# Mutating a nanobody against a Uma2 family endonuclease

The target is a Uma2 family endonuclease from Accumulibacter sp.

Target sequence: MPRDGRGDDFVDRFAECLGSGPSASYMVRVQNPIVLDERSEPQPDIALVKRANYADRHPTPADVLLIVEVSDTTLDYDRDVKFALYARHGIPEVWLCDVKAGELAVFREPIEGQYRLMHKPTTSETVAPLWVPVVRVAVADVLA

Starting nanobody, numbered sequentially rather than by an antibody scheme: EVQLVESGGGLVQAGGSLRLSCVASGITLSNKVIAWYRQPPGNERDWVATIFGDTELLADSVKGRFTVSRDNAKNTLYLQMNSLEPEDTATYYCWDTLREIWGQGTLVTVSS

Structure prediction before any mutation:
């Protein structure tokens, strides 16, 4: 019996909330690859990308609007490597959902392989992606 | 002090074109995520477009009619509006989405 579907449930909730916006502008991708460079092809849990035809290519950093990562551990070396990689390639915003803590952290301003800004909205707040500010996500809806 | 100043609004007939400008001071636009919003009379602000680097994202209602560009030497963002419709009537604002700062806006009126 699965004991630990909570991470998958968070991914589903984020995909639903983030997919509610203007559908001609962007697409929600779930656990599909992006190509950052010739040697880096991560699979974020969720990526918001410009709406385009990706049958013949994966999204590149210019296509990526937001990445959401869902983690069920307090330490995740592979996740830390991914975040540095995202920042190095100029991905403007990454969200980290900490399953154990039930918290959301928002990372912005990628500079020299690091995000300079981080904040954790409370469950009473809403948050919106920088690229698509009309898509407002109630933190309680994605962390409940 | 950060300031964003919009200009270029006016009265235009349906089907016409208009280019709005947003001049920034106190911040450098070249590596910021910047958006255009509009507020129709008696309504809330609506998102219109976002630009970052060389790419743009447009709201469904303006896709194919509006484009966004910037002139980094002038620290200025542009909104080119073509095929205007009466529903495009609004006060238009530019906005630094991270800092949540917007100016006084510029009024666009589209007559039928």
């Amino acid at each position: 019996m699965p004991r630990d579907g909570r991470g998958d449930d968070f991914v589903d909730r984020f995909a639903e909330c983030l997919g509610s916006g203007p559908s001609a502008s962007y697409m929600v991708r779930v656990q599909n690859p992006i190509v950052l460079d010739e040697r880096s092809e991560p699979q974020p849990d969720i990526a918001l990308v410009k709406r385009a035809n990706y049958a013949d290519r994966h999204p590149t950093p210019a296509d990526v609007l937001l990445i959401v990562e869902v983690s069920d551990t307090t330490l995740d070396y592979d996740r830390d490597v991914k975040f540095a990689l995202y920042a190095r390639h100029g991905i403007p915003e990454v969200w980290l959902c900490d399953v154990k803590a039930g918290e959301l952290a928002v990372f912005r301003e990628p500079i020299e392989g690091q995000y300079r800004l981080m904040h954790k909205p409370t469950t009473s707040e809403t948050v919106a992606p920088l690229w698509v500010p009309v898509v407002r996500v109630a933190v309680a809806d994605v962390l409940a | 002090e950060v300031q964003l100043v919009e200009s270029g609004g006016g009265l235009v007939q349906a089907g016409g074109s208009l280019r709005l400008s947003c001049v920034a001071s106190g911040i450098t636009l070249s590596n910021k995520v910047i958006a255009w919003y509009r507020q129709p009379p008696g309504n809330e602000r609506d998102w219109v477009a976002t630009i970052f680097g060389d790419t743009e994202l447009l709201a469904d209602s303006v896709k194919g009619r509006f484009t966004v560009s910037r002139d980094n030497a002038k620290n200025t963002l542009y909104l080119q509006m073509n095929s205007l419709e009466p529903e495009d009537t609004a006060t238009y604002y530019c906005w630094d989405t991270l800092r949540e700062i917007w100016g006084q806006g510029t009024l666009v009126t589209v007559s039928s």

All structures and binding effects here are predicted by computer, not measured experimentally.

## Design 1

What does mutating the binder from T to M at position 50, in CDR2, do?

It is predicted to diminish binding sharply. T50 lies against target W131 and hydrogen-bonds to its backbone, whereas the mutant cannot be placed reliably. Methionine is longer and has no hydroxyl, so it probably sacrifices both fit and bond.

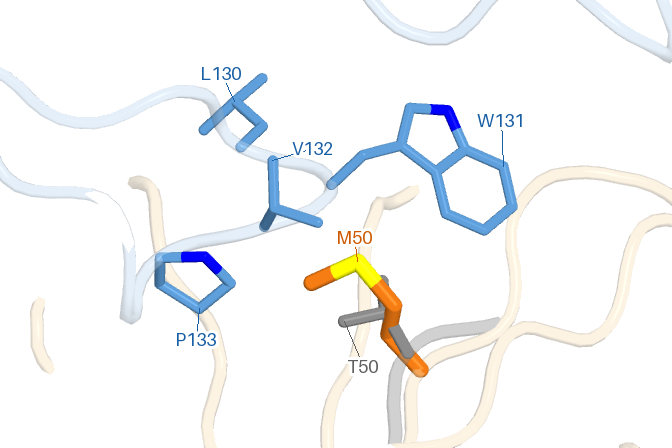
T to M at position 50, overlaid on the parent's pose near target W131, with the old side chain gray, the new orange and target residues blue. The close-ups each come from a single predicted structure, whose polar contacts are dashed; the text goes by what most predictions agree on, which may be fewer bonds.

## Design 2

How do F to Y at position 52 and L to Q at position 57 fare together?

This CDR2 pair ranks far worse. In the parent sequence, F52 touches target W131, and L57 nestles among target S25, L65, W131 and V132. No dependable complex emerges afterward. Polar glutamine may suit that largely hydrophobic patch poorly, but neither mutation is tested alone.

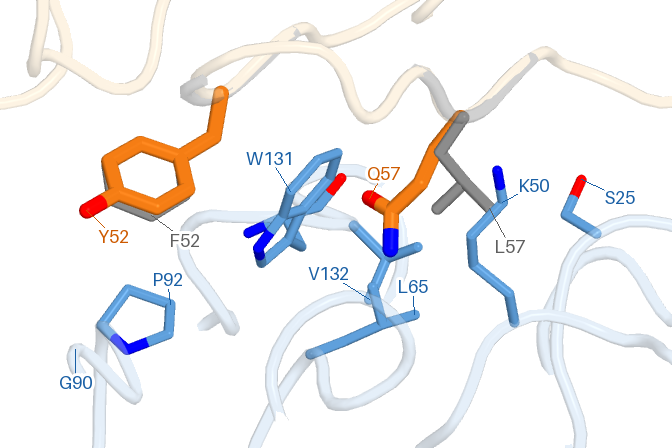
F to Y at position 52 and L to Q at position 57, overlaid on the parent's pose near target L65 and W131.

## Design 3

What follows from I to P at position 51, in CDR2?

The mutation is predicted to be strongly deleterious. I51 only grazes target W131, yet the mutant's placement is uncertain. Proline restricts the backbone and lacks an amide hydrogen, which could distort the neighboring contact residues.

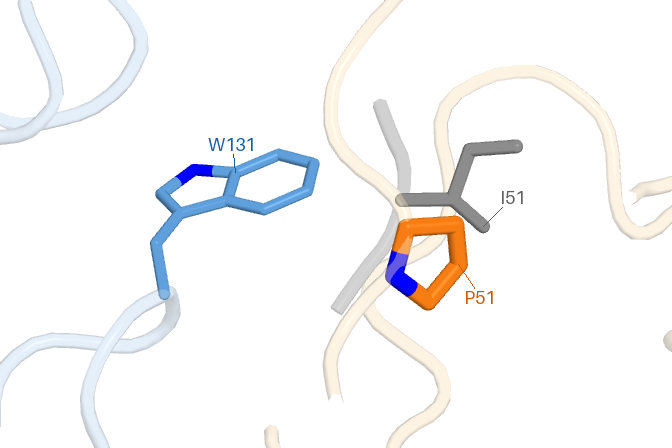
I to P at position 51, beside target W131.

## Design 4

And I to K at position 51?

This design ranks worse. The faint contact with target W131 gives way to an uncertain binding geometry. Contacts explain little here, though a long, charged side chain may sit awkwardly within CDR2.

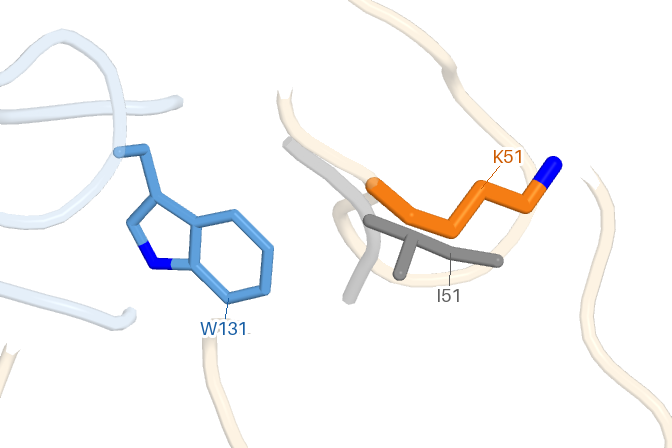
I to K at position 51, beside target W131.

## Design 5

What happens with F to R at position 52 plus T to V at position 97, in CDR3?

The pair is predicted to boost binding, and this design becomes the parent sequence. R52 keeps phenylalanine's contact with target W131, adds target P92 and hydrogen-bonds to the backbone of target G90. Where T97 merely brushed target L130, nonpolar V97 rests against it and target P133.

Elsewhere, binder L57 gains target K50 and binder L98 gains target L130, while binder D60 loses its hydrogen bonds to the target backbone. Either mutation could account for the improvement.

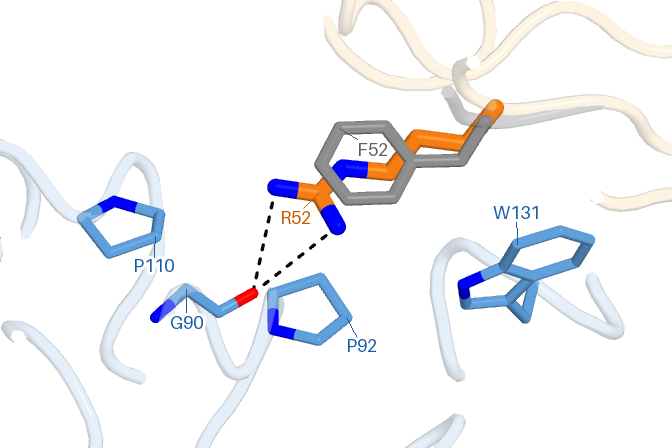
F to R at position 52, with target G90, P92 and W131.

## Design 6

How does R to N at position 52 compare with this parent sequence?

It ranks worse. N52 still touches target W131 but loses target P92 and the hydrogen bond to target G90. Asparagine can also donate hydrogen bonds, so arginine's reach seems to matter.

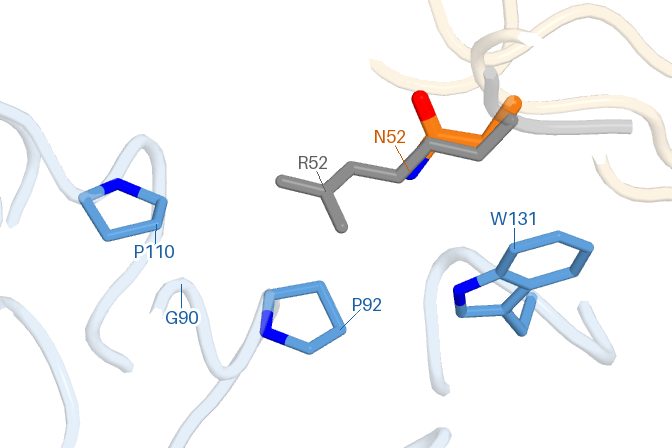
R to N at position 52, with target G90, P92 and W131.

## Design 7

What is the effect of I to T at position 51?

It is predicted to be beneficial and is carried forward. Both residues only skim target W131, suggesting an indirect effect. Binder D60 regains its hydrogen bond to the backbone of target A24, and binder R99 its salt bridge with target E109. Some packing is lost, including binder V97 against target P133.

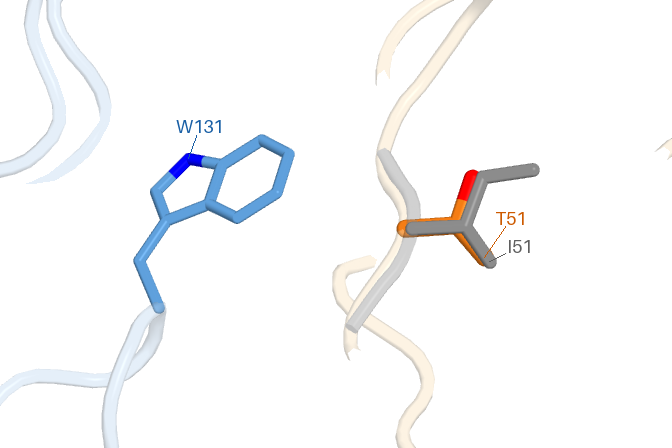
I to T at position 51, beside target W131.

## Design 8

How does L to F at position 57 fare?

It ranks far worse. F57 retains leucine's contacts with target S25, L65 and W131 and adds target K50 and V132. However, binder L58 and D60 lose their hydrogen bonds to target S25 and A24, and binder R99 loses its salt bridge. The bulky ring may gain local contact by displacing the rest of the interface.

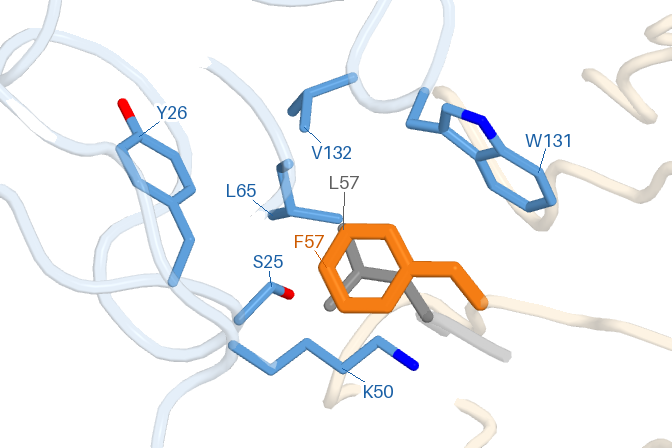
L to F at position 57, among target S25, K50, L65, W131 and V132.

## Design 9

What about L to K at position 57?

Binding is predicted to diminish greatly. Leucine fits against target S25, L65 and W131, but the lysine mutant finds no convincing arrangement. Burying a charge beside those hydrophobic side chains is probably costly.

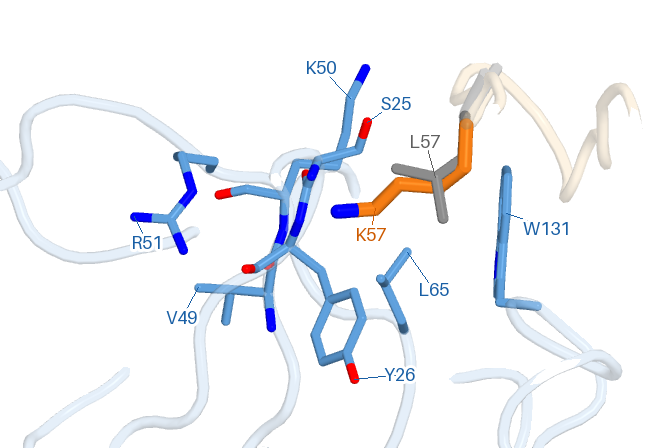
L to K at position 57, overlaid on the parent's pose near target S25, L65 and W131.

## Design 10

What comes of T to S at position 55, in CDR2, with V to T at position 97?

The pair is predicted to be roughly neutral, and the parent sequence stays. S55 settles against target W131, which T55 only grazed, while T97 largely withdraws from target L130, as does binder L98. The effects may cancel, or both may be small.

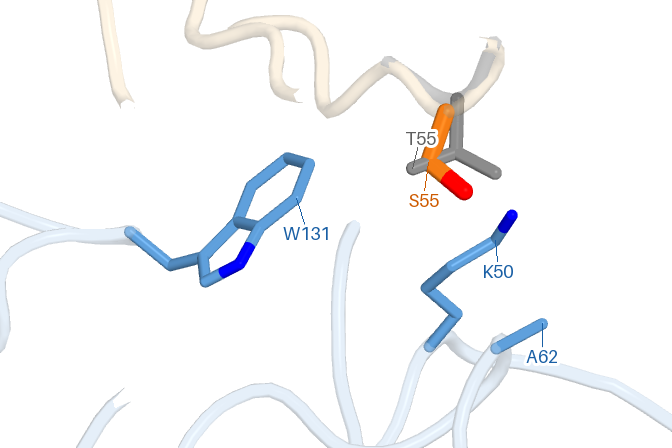
T to S at position 55, with target K50, A62 and W131.

## Design 11

Where does R to I at position 52 with L to M at position 98 rank?

It ranks far worse. In the parent sequence, R52 bonds to target G90, and L98 in CDR3 meets target E109, L117 and L130. The mutant has no trustworthy placement. Isoleucine's side chain cannot hydrogen-bond, a plausible cause, although methionine's share is unknown.

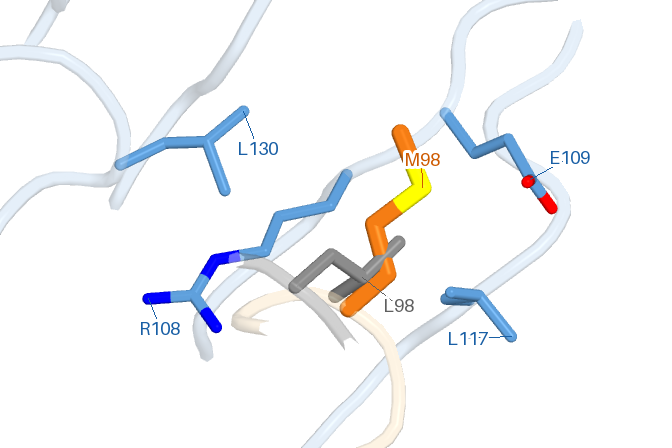
L to M at position 98, with target E109, L117 and L130.

## Design 12

What does T to W at position 51 do?

It is predicted to be highly deleterious. T51 hardly reaches target W131, and with tryptophan the complex cannot be modelled reliably. The large ring may crowd CDR2 itself.

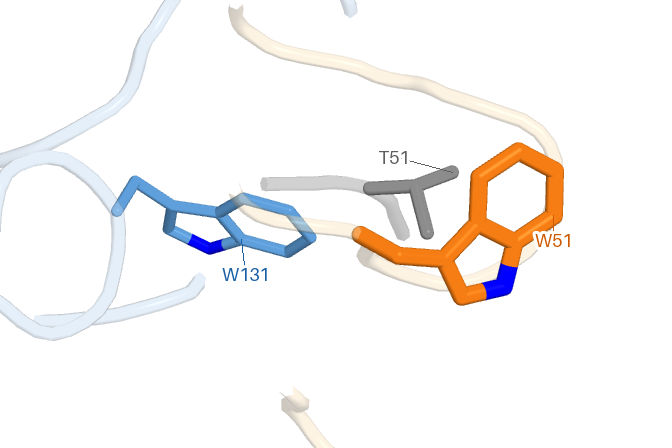
T to W at position 51, beside target W131.

## Design 13

How do V to L at position 33, in CDR1, and T to L at position 50 perform?

Together they are predicted to diminish binding severely. V33 touches target L130 and T50 bonds to target W131, but the mutant's contacts are unresolved. Losing the threonine hydroxyl, as in design 1, could suffice, so L33 cannot be judged separately.

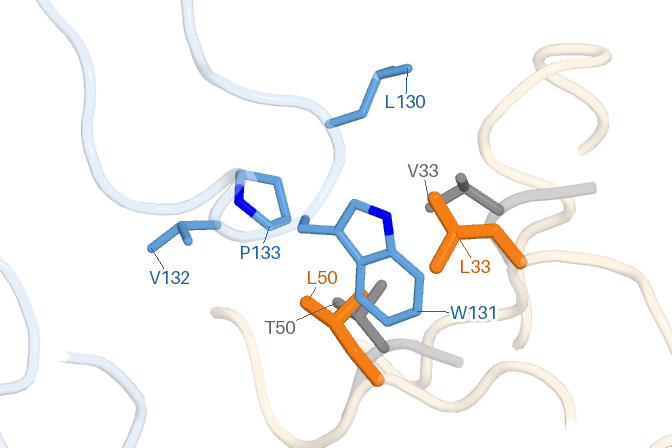
V to L at position 33 and T to L at position 50, overlaid on the parent's pose near target L130 and W131.

## Design 14

What results from L to V at position 57?

The design ranks far worse. V57 keeps target L65 and W131 but loses target S25. Despite some new contacts elsewhere, binder V33 leaves target L130, and binder Y37 and W95 leave target P133. Hydrophobicity alone seems insufficient, since the shorter side chain may change how the whole nanobody sits.

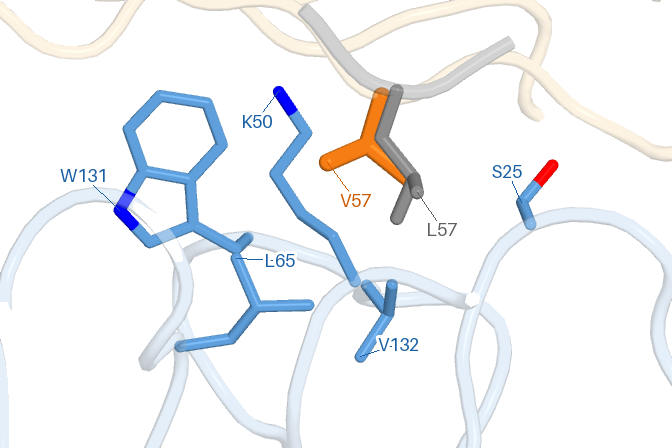
L to V at position 57, with target S25, L65 and W131.

## Design 15

What if T to I at position 51 accompanies L to V at position 98?

The combination is predicted to be strongly deleterious. I51 still skims target W131, and V98 keeps target E109, L117 and L130, but binder D60 loses its bond to target A24. Reversing design 7 probably contributes, though the contacts do not explain so large a drop.

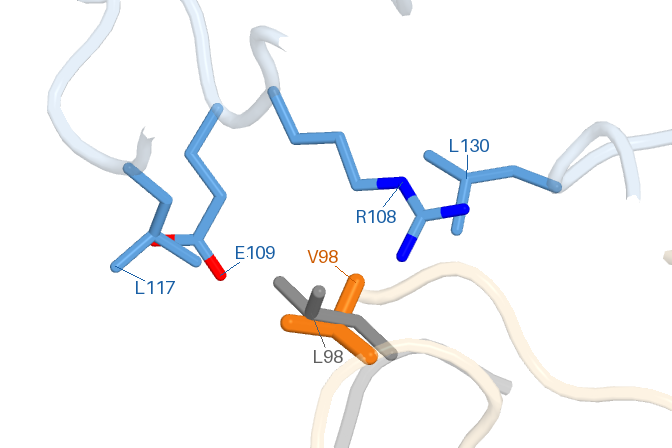
L to V at position 98, with target E109, L117 and L130.

## Design 16

How does V to I at position 33 fare?

It is predicted to boost binding and is kept. I33 preserves valine's contact with target L130 and also reaches target P92, while binder T55 gains target K50 and W131. The extra carbon plausibly fills a small hydrophobic gap.

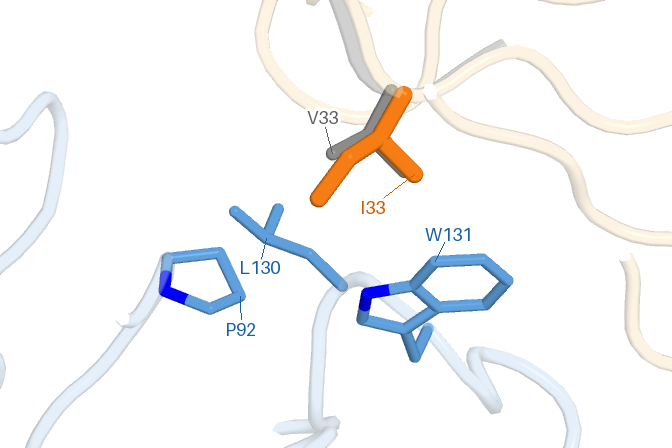
V to I at position 33, with target P92, L130 and W131.

## The resulting nanobody and what the target favors

Design 16 is the best overall and ranks far better than the start. It carries V to I at position 33, I to T at position 51, F to R at position 52 and T to V at position 97.

Final sequence: EVQLVESGGGLVQAGGSLRLSCVASGITLSNKIIAWYRQPPGNERDWVATTRGDTELLADSVKGRFTVSRDNAKNTLYLQMNSLEPEDTATYYCWDVLREIWGQGTLVTVSS

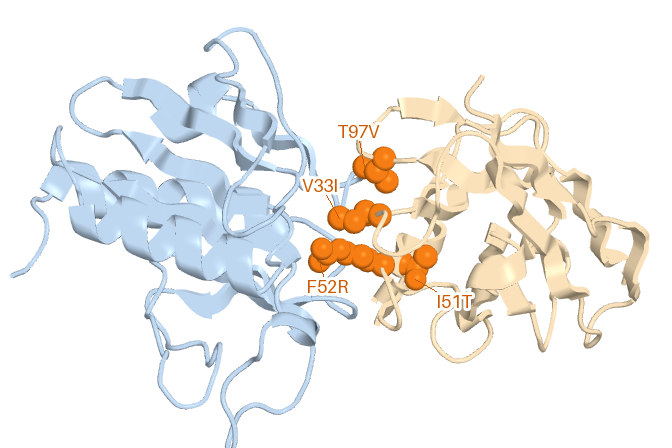
The final complex, with the target pale blue, the binder pale orange and side chains that differ from the start as orange spheres.

The predictions favor closely fitted nonpolar side chains around the target loop from L130 to V134. Binder I33, V97 and L98 cover target L130, while binder Y37, W47 and W95 meet target P133. At binder position 57, beside target L65 and W131, leucine outranks larger, smaller and charged replacements.

They also favor polar side chains that reach the target's backbone: binder T50 to target W131, binder R52 to target G90, and binder D60 and K63 to target A24. Binder R99 adds a salt bridge with target E109. The roles of binder positions 37, 47, 60, 63, 95 and 99 rest on modelled contacts alone, as none is mutated.

The predictions argue against longer nonpolar residues at binder position 50 and against shortening binder R52. Binder position 51, though almost out of contact, favors small, polar threonine over isoleucine, proline, lysine or tryptophan. Added bulk appears to help only where the surrounding hydrogen bonds survive.